The target is a DNA binding HTH domain-containing protein from a Planctomycetota bacterium.

Target sequence: MAAIIKNADIPVTKEEFNRAYTRVKIAYRKHKGNKIQMAKDLGISYHSVLQALRVYEKLGKKISLNKIPKSKS

Starting nanobody sequence: QVQLQESGGGLVEAGGSLRLSCLGSGLIVFIESMGWFRQAPGKEREFVASIRLSSGSTNYADSVKGRFTISRDNAKNTVYLQMSSLKPEDTAVYYCAGTLLTGRRVWGQGTQVTVSS

In silico complex, binder last:
């Protein structure tokens, strides 16, 4: 039965990746790096916050306490 | 990558209760809301309930209001559907869905709920 061959991992588009990055960065700066508060703000587990930060750092997009990027130019 | 895994389906008598669970794994940070859809054989998949992960805001189909309750446990990346006062018409495969920030949905494999009279 092929029902469990289903795509266990759903790839995200570049747009989805970028939107999530912006949300994580805003939450990180809003809560001054407090990951427990980030998790509450984002509605995900603490472990998921750590995973997200690690993924972005691995890709050269480390999130820091610089000023929050302005939306729309 | 995001995965959704449903559990808790089964056979229940009319008037009974059942609780479905949906576990999110992988990079859950991409998901804005989670919810439930259902599909009876030969019918279109229909919306049941949803919850926004950040705010906890819920939404329900009219056919289930007052009988079903969606809730979340953010620490476990899990969303629940508590079903009460079940009717034979609720018989369907129930799918967990995650709605990404772009509006695109990702789906679990489904869990069968069968309500007998």
């Amino acid at each position: 039965m092929a029902a469990i061959i289903k795509n266990a991992d759903i790839p995200v588009t570049k747009e989805e990746f970028n939107r999530a990055y912006t949300r994580v960065k805003i939450a990180y700066r809003k809560h001054k790096g407090n990951k427990i508060q980030m998790a509450k703000d984002l509605g995900i587990s603490y472990h998921s916050v750590l995973q997200a930060l690690r993924v972005y750092e691995k890709l050269g997009k480390k999130i820091s306490l610089n000023k929050i990027p302005k939306s729309k130019s | 990558q995001v995965q959704l895994q449903e559990s808790g389906g089964g056979l229940v008598e009319a008037g009974g209760s059942l609780r479905l669970s949906c576990l999110g794994s992988g990079l859950i940070v991409f998901i804005e809301s989670m919810g439930w859809f259902r599909q009876a054989p030969g019918k279109e998949r229909e919306f049941v309930a949803s919850i926004r992960l950040s705010s906890g805001s819920t939404n329900y189909a009219d056919s289930v209001k007052g009988r079903f309750t969606i809730s979340r446990d953010n620490a476990k990346n899990t969303v629940y559907l508590q079903m009460s006062s079940l009717k034979p018409e609720d018989t369907a495969v129930y799918y967990c869905a995650g709605t990404l920030l772009t509006g695109r949905r990702v789906w679990g494999q489904g869990t069968q709920v069968t309500v007998s009279s």

All structures and changes in binding described here are predictions, not measurements.

## Variant 1: E32H

Glu32, in the binder's CDR1, only grazes target Arg23. With histidine there, the variant scores below the parent, meaning the best design so far, and is dropped. Histidine has no reliable modelled placement, so the contacts leave the loss unexplained.

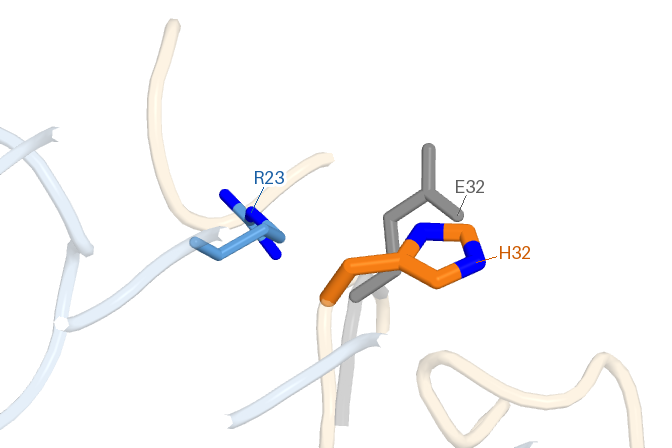
E32H overlaid on the parent's pose near target Arg23, with the old side chain gray, the new one orange and target residues blue. Each close-up shows one of several predicted models, with close polar atoms joined by dashes; only those that persist from model to model count as bonds in the text.

## Variant 2: F30W

Phe30 of CDR1 rests against target Val12, Glu16, Phe17 and Ala20. Tryptophan scores about level with the parent, and phenylalanine stays. The larger ring cannot be placed with confidence, but it appears to be tolerated without adding anything.

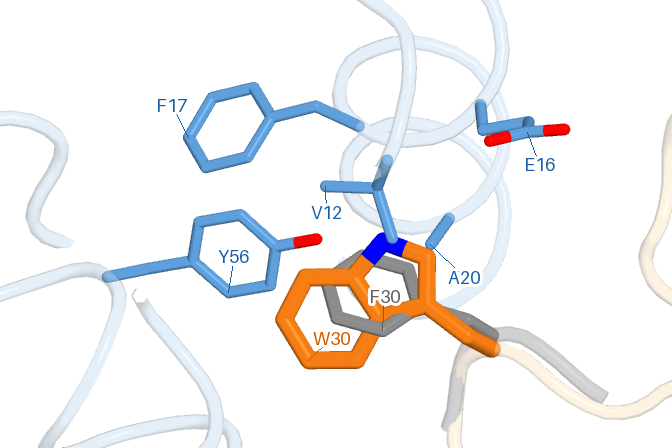
F30W with target Val12, Glu16, Phe17, Ala20 and Tyr56.

## Variant 3: L101A+T102G

In CDR3, Leu101 touches target Arg19, Ala20 and Arg23, and its backbone hydrogen-bonds to Arg19. Its neighbor Thr102 meets target Glu15 and Glu16, hydrogen-bonding to the latter. The double replacement outperforms the parent in silico and is carried forward.

Ala101 now lies against target Glu16 and Arg19, while Gly102 just brushes Glu15. Binder Glu32 also gains a salt bridge to target Arg23. Removing the leucine's bulk may let those charges approach each other, although neither replacement can be credited alone.

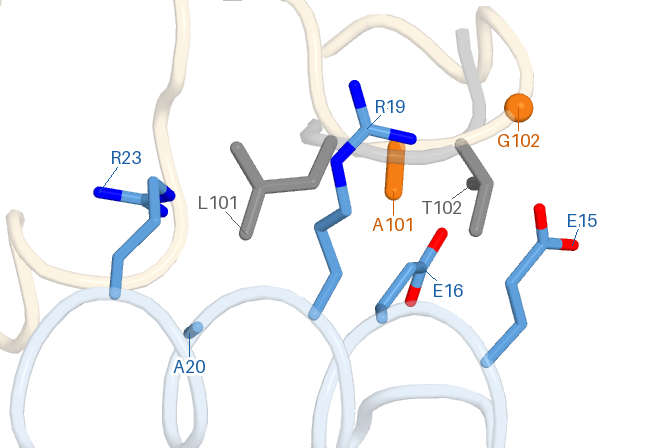
L101A+T102G with target Glu15, Glu16, Arg19, Ala20 and Arg23.

## Variant 4: I28W+S54V

Ile28 of CDR1 contacts target Ile44, and Ser54 of CDR2 contacts target Leu42. Replacing both gives a variant that scores far below the parent. No dependable geometry emerges for either new residue. Added bulk may crowd this part of the target, but either replacement could be responsible.

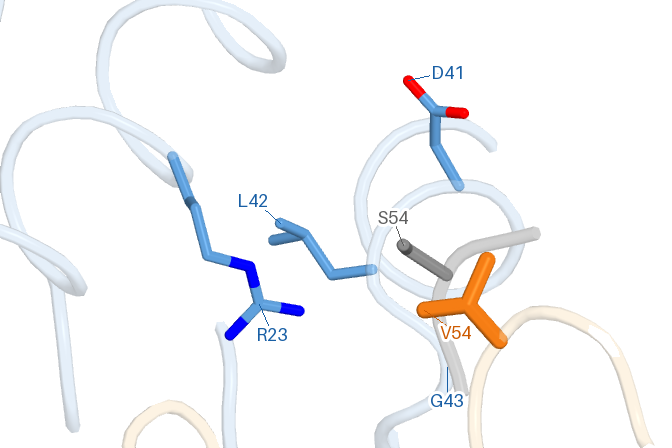
S54V with target Arg23, Asp41, Leu42 and Gly43.

## Variant 5: V29A

Val29 of CDR1 sits against target Ile44 and Ala52, with a backbone hydrogen bond to Arg23. Shortening it to alanine is computed to be unfavorable. The backbone bond survives, but the side-chain packing disappears, which probably explains the cost. Elsewhere, binder Leu53 leaves target Gly43, and binder Phe30 reaches target Tyr56.

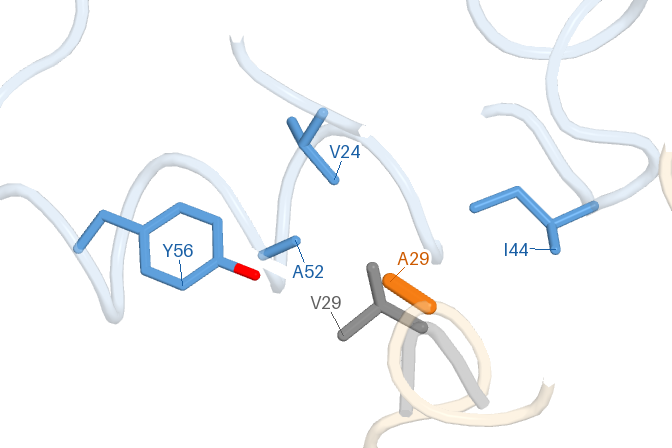
V29A with target Val24, Ile44, Ala52 and Tyr56.

## Variant 6: R104E

Arg104 of CDR3 forms a salt bridge with target Glu16 and a hydrogen bond to the backbone of target Pro11. Glutamate in its place underperforms severely in silico. Its position is uncertain, but a carboxylate cannot donate that hydrogen bond and would likely repel Glu16.

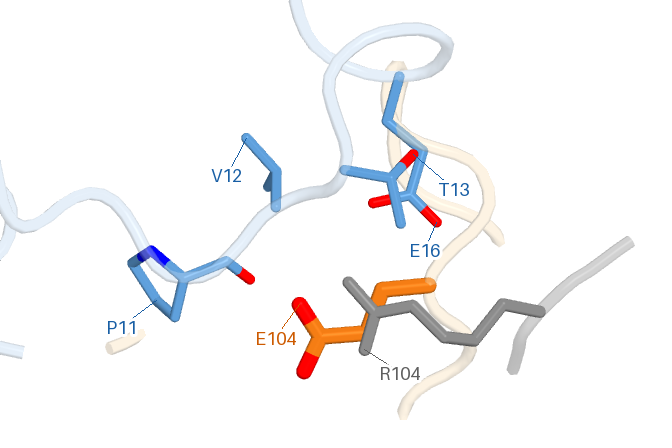
R104E overlaid on the parent's pose, with target Pro11, Val12, Thr13 and Glu16.

## Variant 7: R104K

Lysine now replaces the same binder arginine, which links target Pro11 and Glu16. The variant scores far below the parent and yields no trustworthy pose. Positive charge alone therefore seems insufficient. Arginine's longer reach and flat guanidinium group, with several hydrogen-bond donors, may be needed to engage both partners.

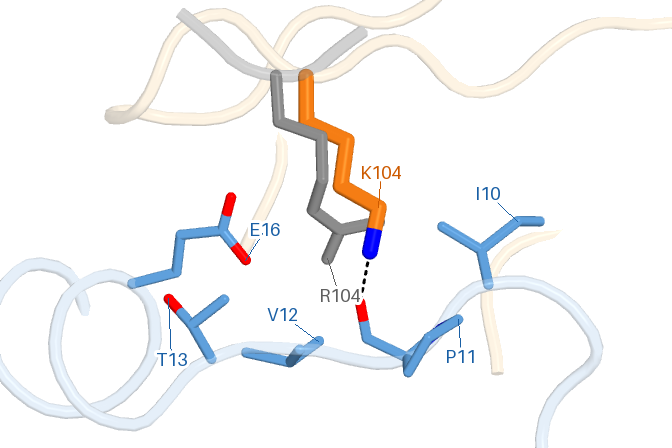
R104K with target Ile10, Pro11, Val12, Thr13 and Glu16.

## Variant 8: F30M

In the current parent, binder Phe30 covers a nonpolar patch made of target Ile10, Val12, Phe17 and Ala20. Methionine is computed to be unfavorable.

It exchanges Ile10 for Glu16 on the target and keeps the other contacts. Binder Leu27 shifts from target Gln51 to Phe17 and Ala52, and binder Gln3 meets target Ala8. Since tryptophan is tolerated, the patch may prefer a rigid aromatic face to a flexible chain.

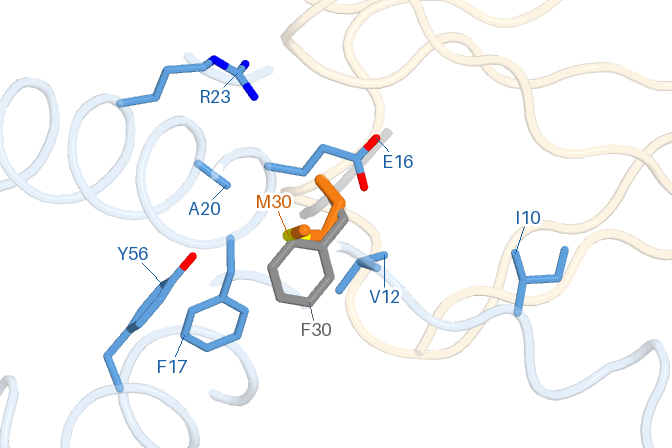
F30M with target Ile10, Val12, Glu16, Phe17, Ala20, Arg23 and Tyr56.

## Variant 9: L100T

Leu100 of CDR3 leans on target Glu16. With threonine there, the design underperforms the parent in silico. The contact persists and even gains a hydrogen bond to Glu16. That bond may not repay the loss of nonpolar surface and the cost of stripping water from polar groups.

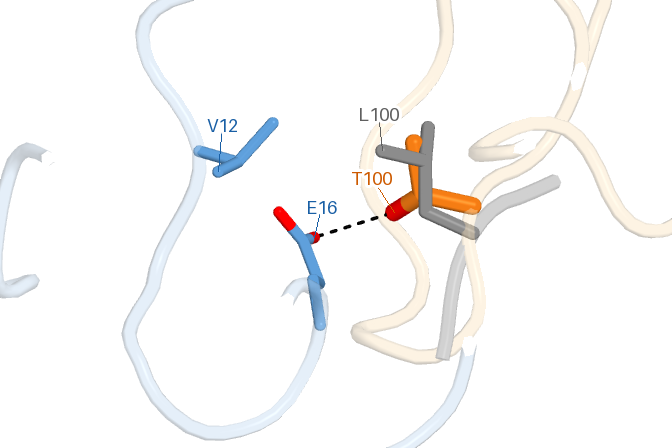
L100T with target Val12 and Glu16.

## Variant 10: V29F

Phenylalanine replaces binder Val29, whose side chain touches target Ile44 and Ala52. The variant scores far above the parent and takes its place.

The backbone bond to target Arg23 remains, while the ring lies along a target helix, against Gln51, Ala52, Val55 and Tyr56. Binder Leu27 gives up target Val55, and binder Phe30 gains target Glu16. The ring probably fills a largely hydrophobic surface that valine only partly reaches and alanine misses.

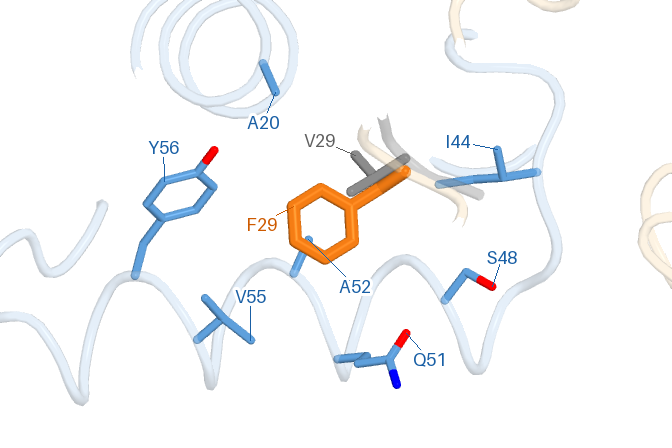
V29F with target Ala20, Ile44, Ser48, Gln51, Ala52, Val55 and Tyr56.

## Variant 11: R104F

In the new parent, binder Arg104 still bonds to target Pro11 and Glu16. Phenylalanine at this position is computed to be strongly unfavorable. The ring has no well-defined placement, and with neither charge nor hydrogen-bond donors it presumably cannot stand in for arginine.

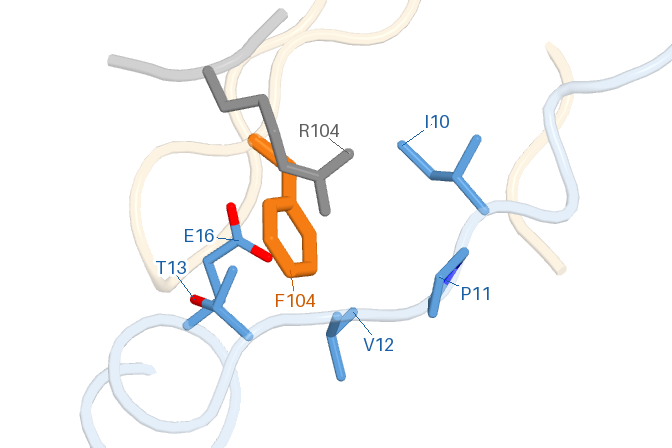
R104F overlaid on the parent's pose, with target Ile10, Pro11, Val12, Thr13 and Glu16.

## Variant 12: L27F+F29T

In CDR1, Leu27 touches target Gln51, while Phe29 spans target Gln51, Ala52, Val55 and Tyr56. The paired replacement underperforms by a wide margin in silico.

Phe27 takes over target Ala52, Val55 and Tyr56, and Thr29 meets target Val24 while keeping the backbone bond to Arg23. The salt bridge from binder Glu32 to that arginine is lost. A ring at position 27 apparently cannot substitute for one at 29, though the effects of the two replacements are not separated.

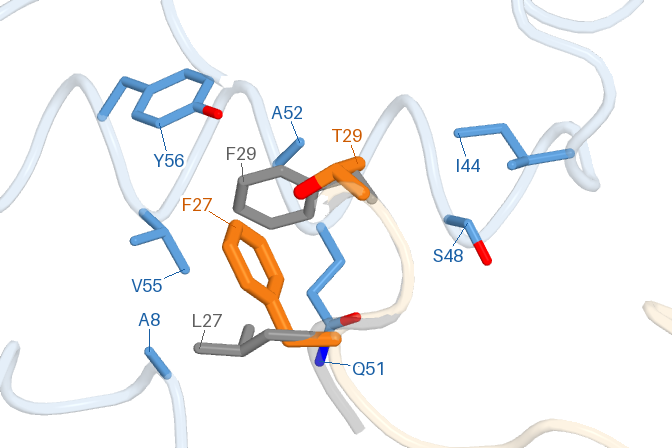
L27F+F29T with target Ala8, Ile44, Ser48, Gln51, Ala52, Val55 and Tyr56.

## Variant 13: R104H

Histidine replaces binder Arg104, the partner of target Glu16 and the Pro11 backbone. The result scores far below the parent. His104 rests against Pro11 but makes neither the hydrogen bond nor the salt bridge, probably because it is shorter and mostly uncharged.

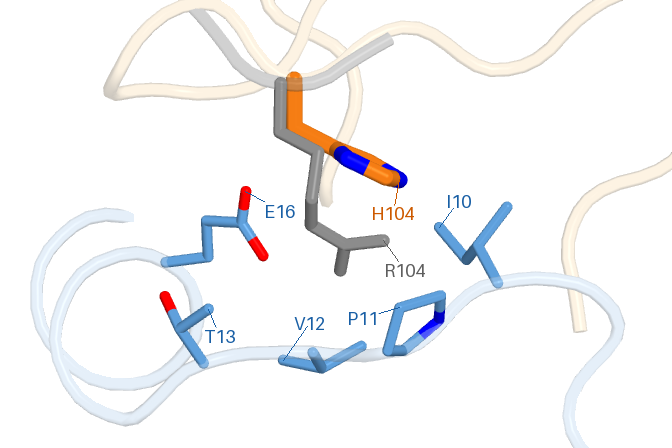
R104H with target Ile10, Pro11, Val12, Thr13 and Glu16.

## Variant 14: E32R

By this stage, binder Glu32 forms salt bridges with target Arg19 and Arg23 and lies alongside the latter. Reversing its charge is computed to be unfavorable. Arg32 still touches Arg23, so repulsion likely takes the place of attraction. Binder Phe30 also loses contact with target Glu16.

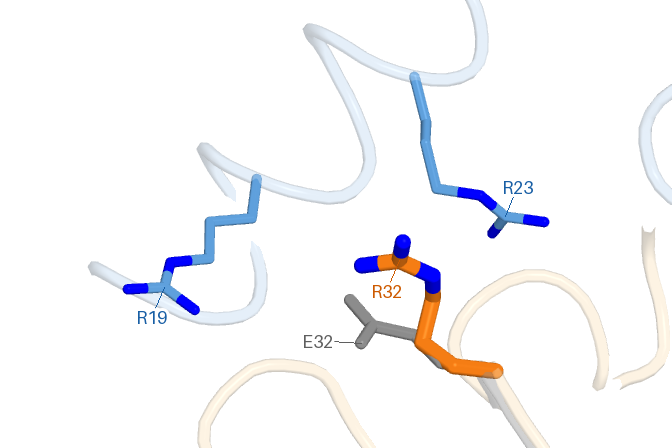
E32R with target Arg19 and Arg23.

## Variant 15: E32Q

Glutamine keeps the shape of binder Glu32 without the charge that pairs with target Arg19 and Arg23. In silico, the variant greatly underperforms the parent.

Gln32 stays against Arg23, but the salt bridges vanish. Binder Gln3 gains a hydrogen bond to target Asp9, and binder Phe30 loses target Glu16. The negative charge appears to matter, although the contacts do not explain why removing it costs more than reversing it.

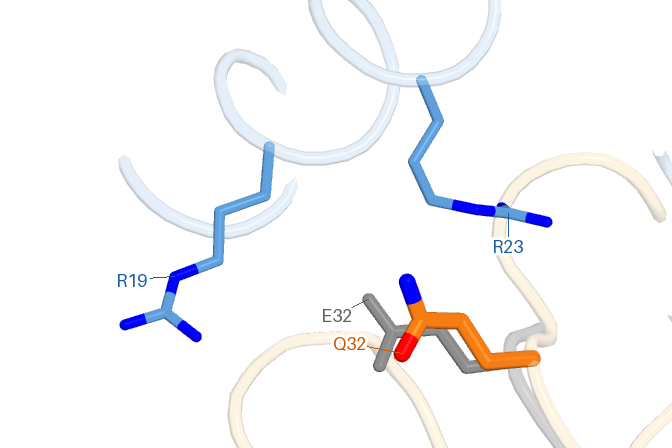
E32Q with target Arg19 and Arg23.

## Variant 16: F29V+S33A

Binder Phe29 covers the target helix around Ala52 and hydrogen-bonds to target Arg23, whereas Ser33, also in CDR1, has no persistent target contact. Together the replacements score below the parent.

Val29 returns to target Ile44 and Ala52 without the backbone bond, and Ala33 makes no steady contact either. Binder Glu32 parts from target Arg23 and binder Phe30 from target Glu16, while framework Arg72 gains a hydrogen bond to the backbone of target Gly43. Given the result of V29F, losing the ring is the likely cause; the effect of S33A alone is unknown.

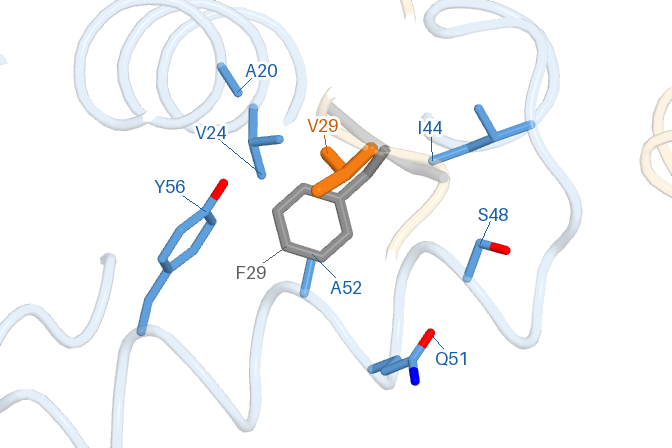
F29V with target Ala20, Val24, Ile44, Ser48, Gln51, Ala52 and Tyr56.

## Variant 17: L100Y

Tyrosine replaces Leu100, which sits against target Glu16 from CDR3. This variant outperforms the parent in silico and is kept. Tyr100 touches the same residue, and binder Phe30 loses its own contact with Glu16. The ring may cover the glutamate's side chain more fully, but the contacts offer no clear explanation.

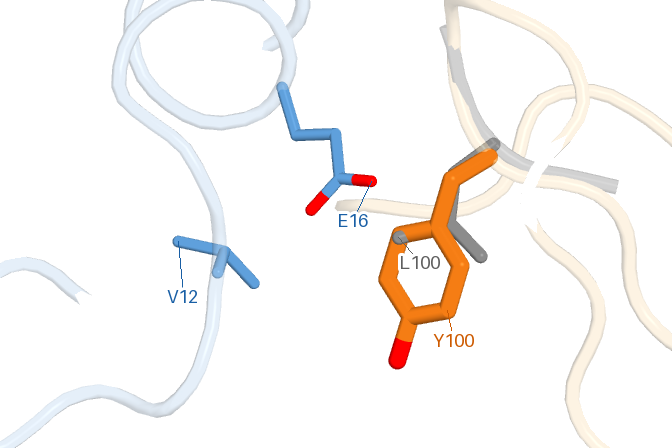
L100Y with target Val12 and Glu16.

## What the predictions favor

The best design is variant 17, which carries V29F+L100Y+L101A+T102G. It scores far above the starting nanobody, and its interface is predicted with confidence.

Final sequence: QVQLQESGGGLVEAGGSLRLSCLGSGLIFFIESMGWFRQAPGKEREFVASIRLSSGSTNYADSVKGRFTISRDNAKNTVYLQMSSLKPEDTAVYYCAGTYAGGRRVWGQGTQVTVSS

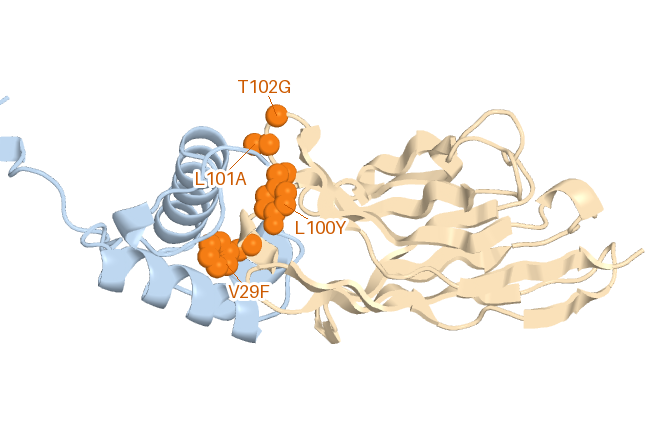
The final complex, with the target pale blue, the binder pale orange and side chains that differ from the start as orange spheres.

The predictions favor a binder that combines aromatic packing in CDR1 with specific charge pairs. Phe29 covers the target helix at Gln51, Ala52, Val55 and Tyr56, and an aromatic residue at binder position 30 suits the patch around target Val12 and Phe17. Binder Glu32 complements target Arg19 and Arg23, while binder Arg104 joins target Glu16 to the Pro11 backbone. Elsewhere in CDR3, tyrosine is preferred at 100, and the small residues Ala101 and Gly102 are preferred as a pair. Framework Asn74 and Asn77 hydrogen-bond to target Ser45 in both the starting and final designs, but their contribution is untested.

The predictions argue against shrinking binder position 29, placing methionine at 30 or threonine at 100, removing the negative charge at 32, and enlarging 28 and 54 together. They most consistently disfavor replacing Arg104, where even lysine brings a large computed loss.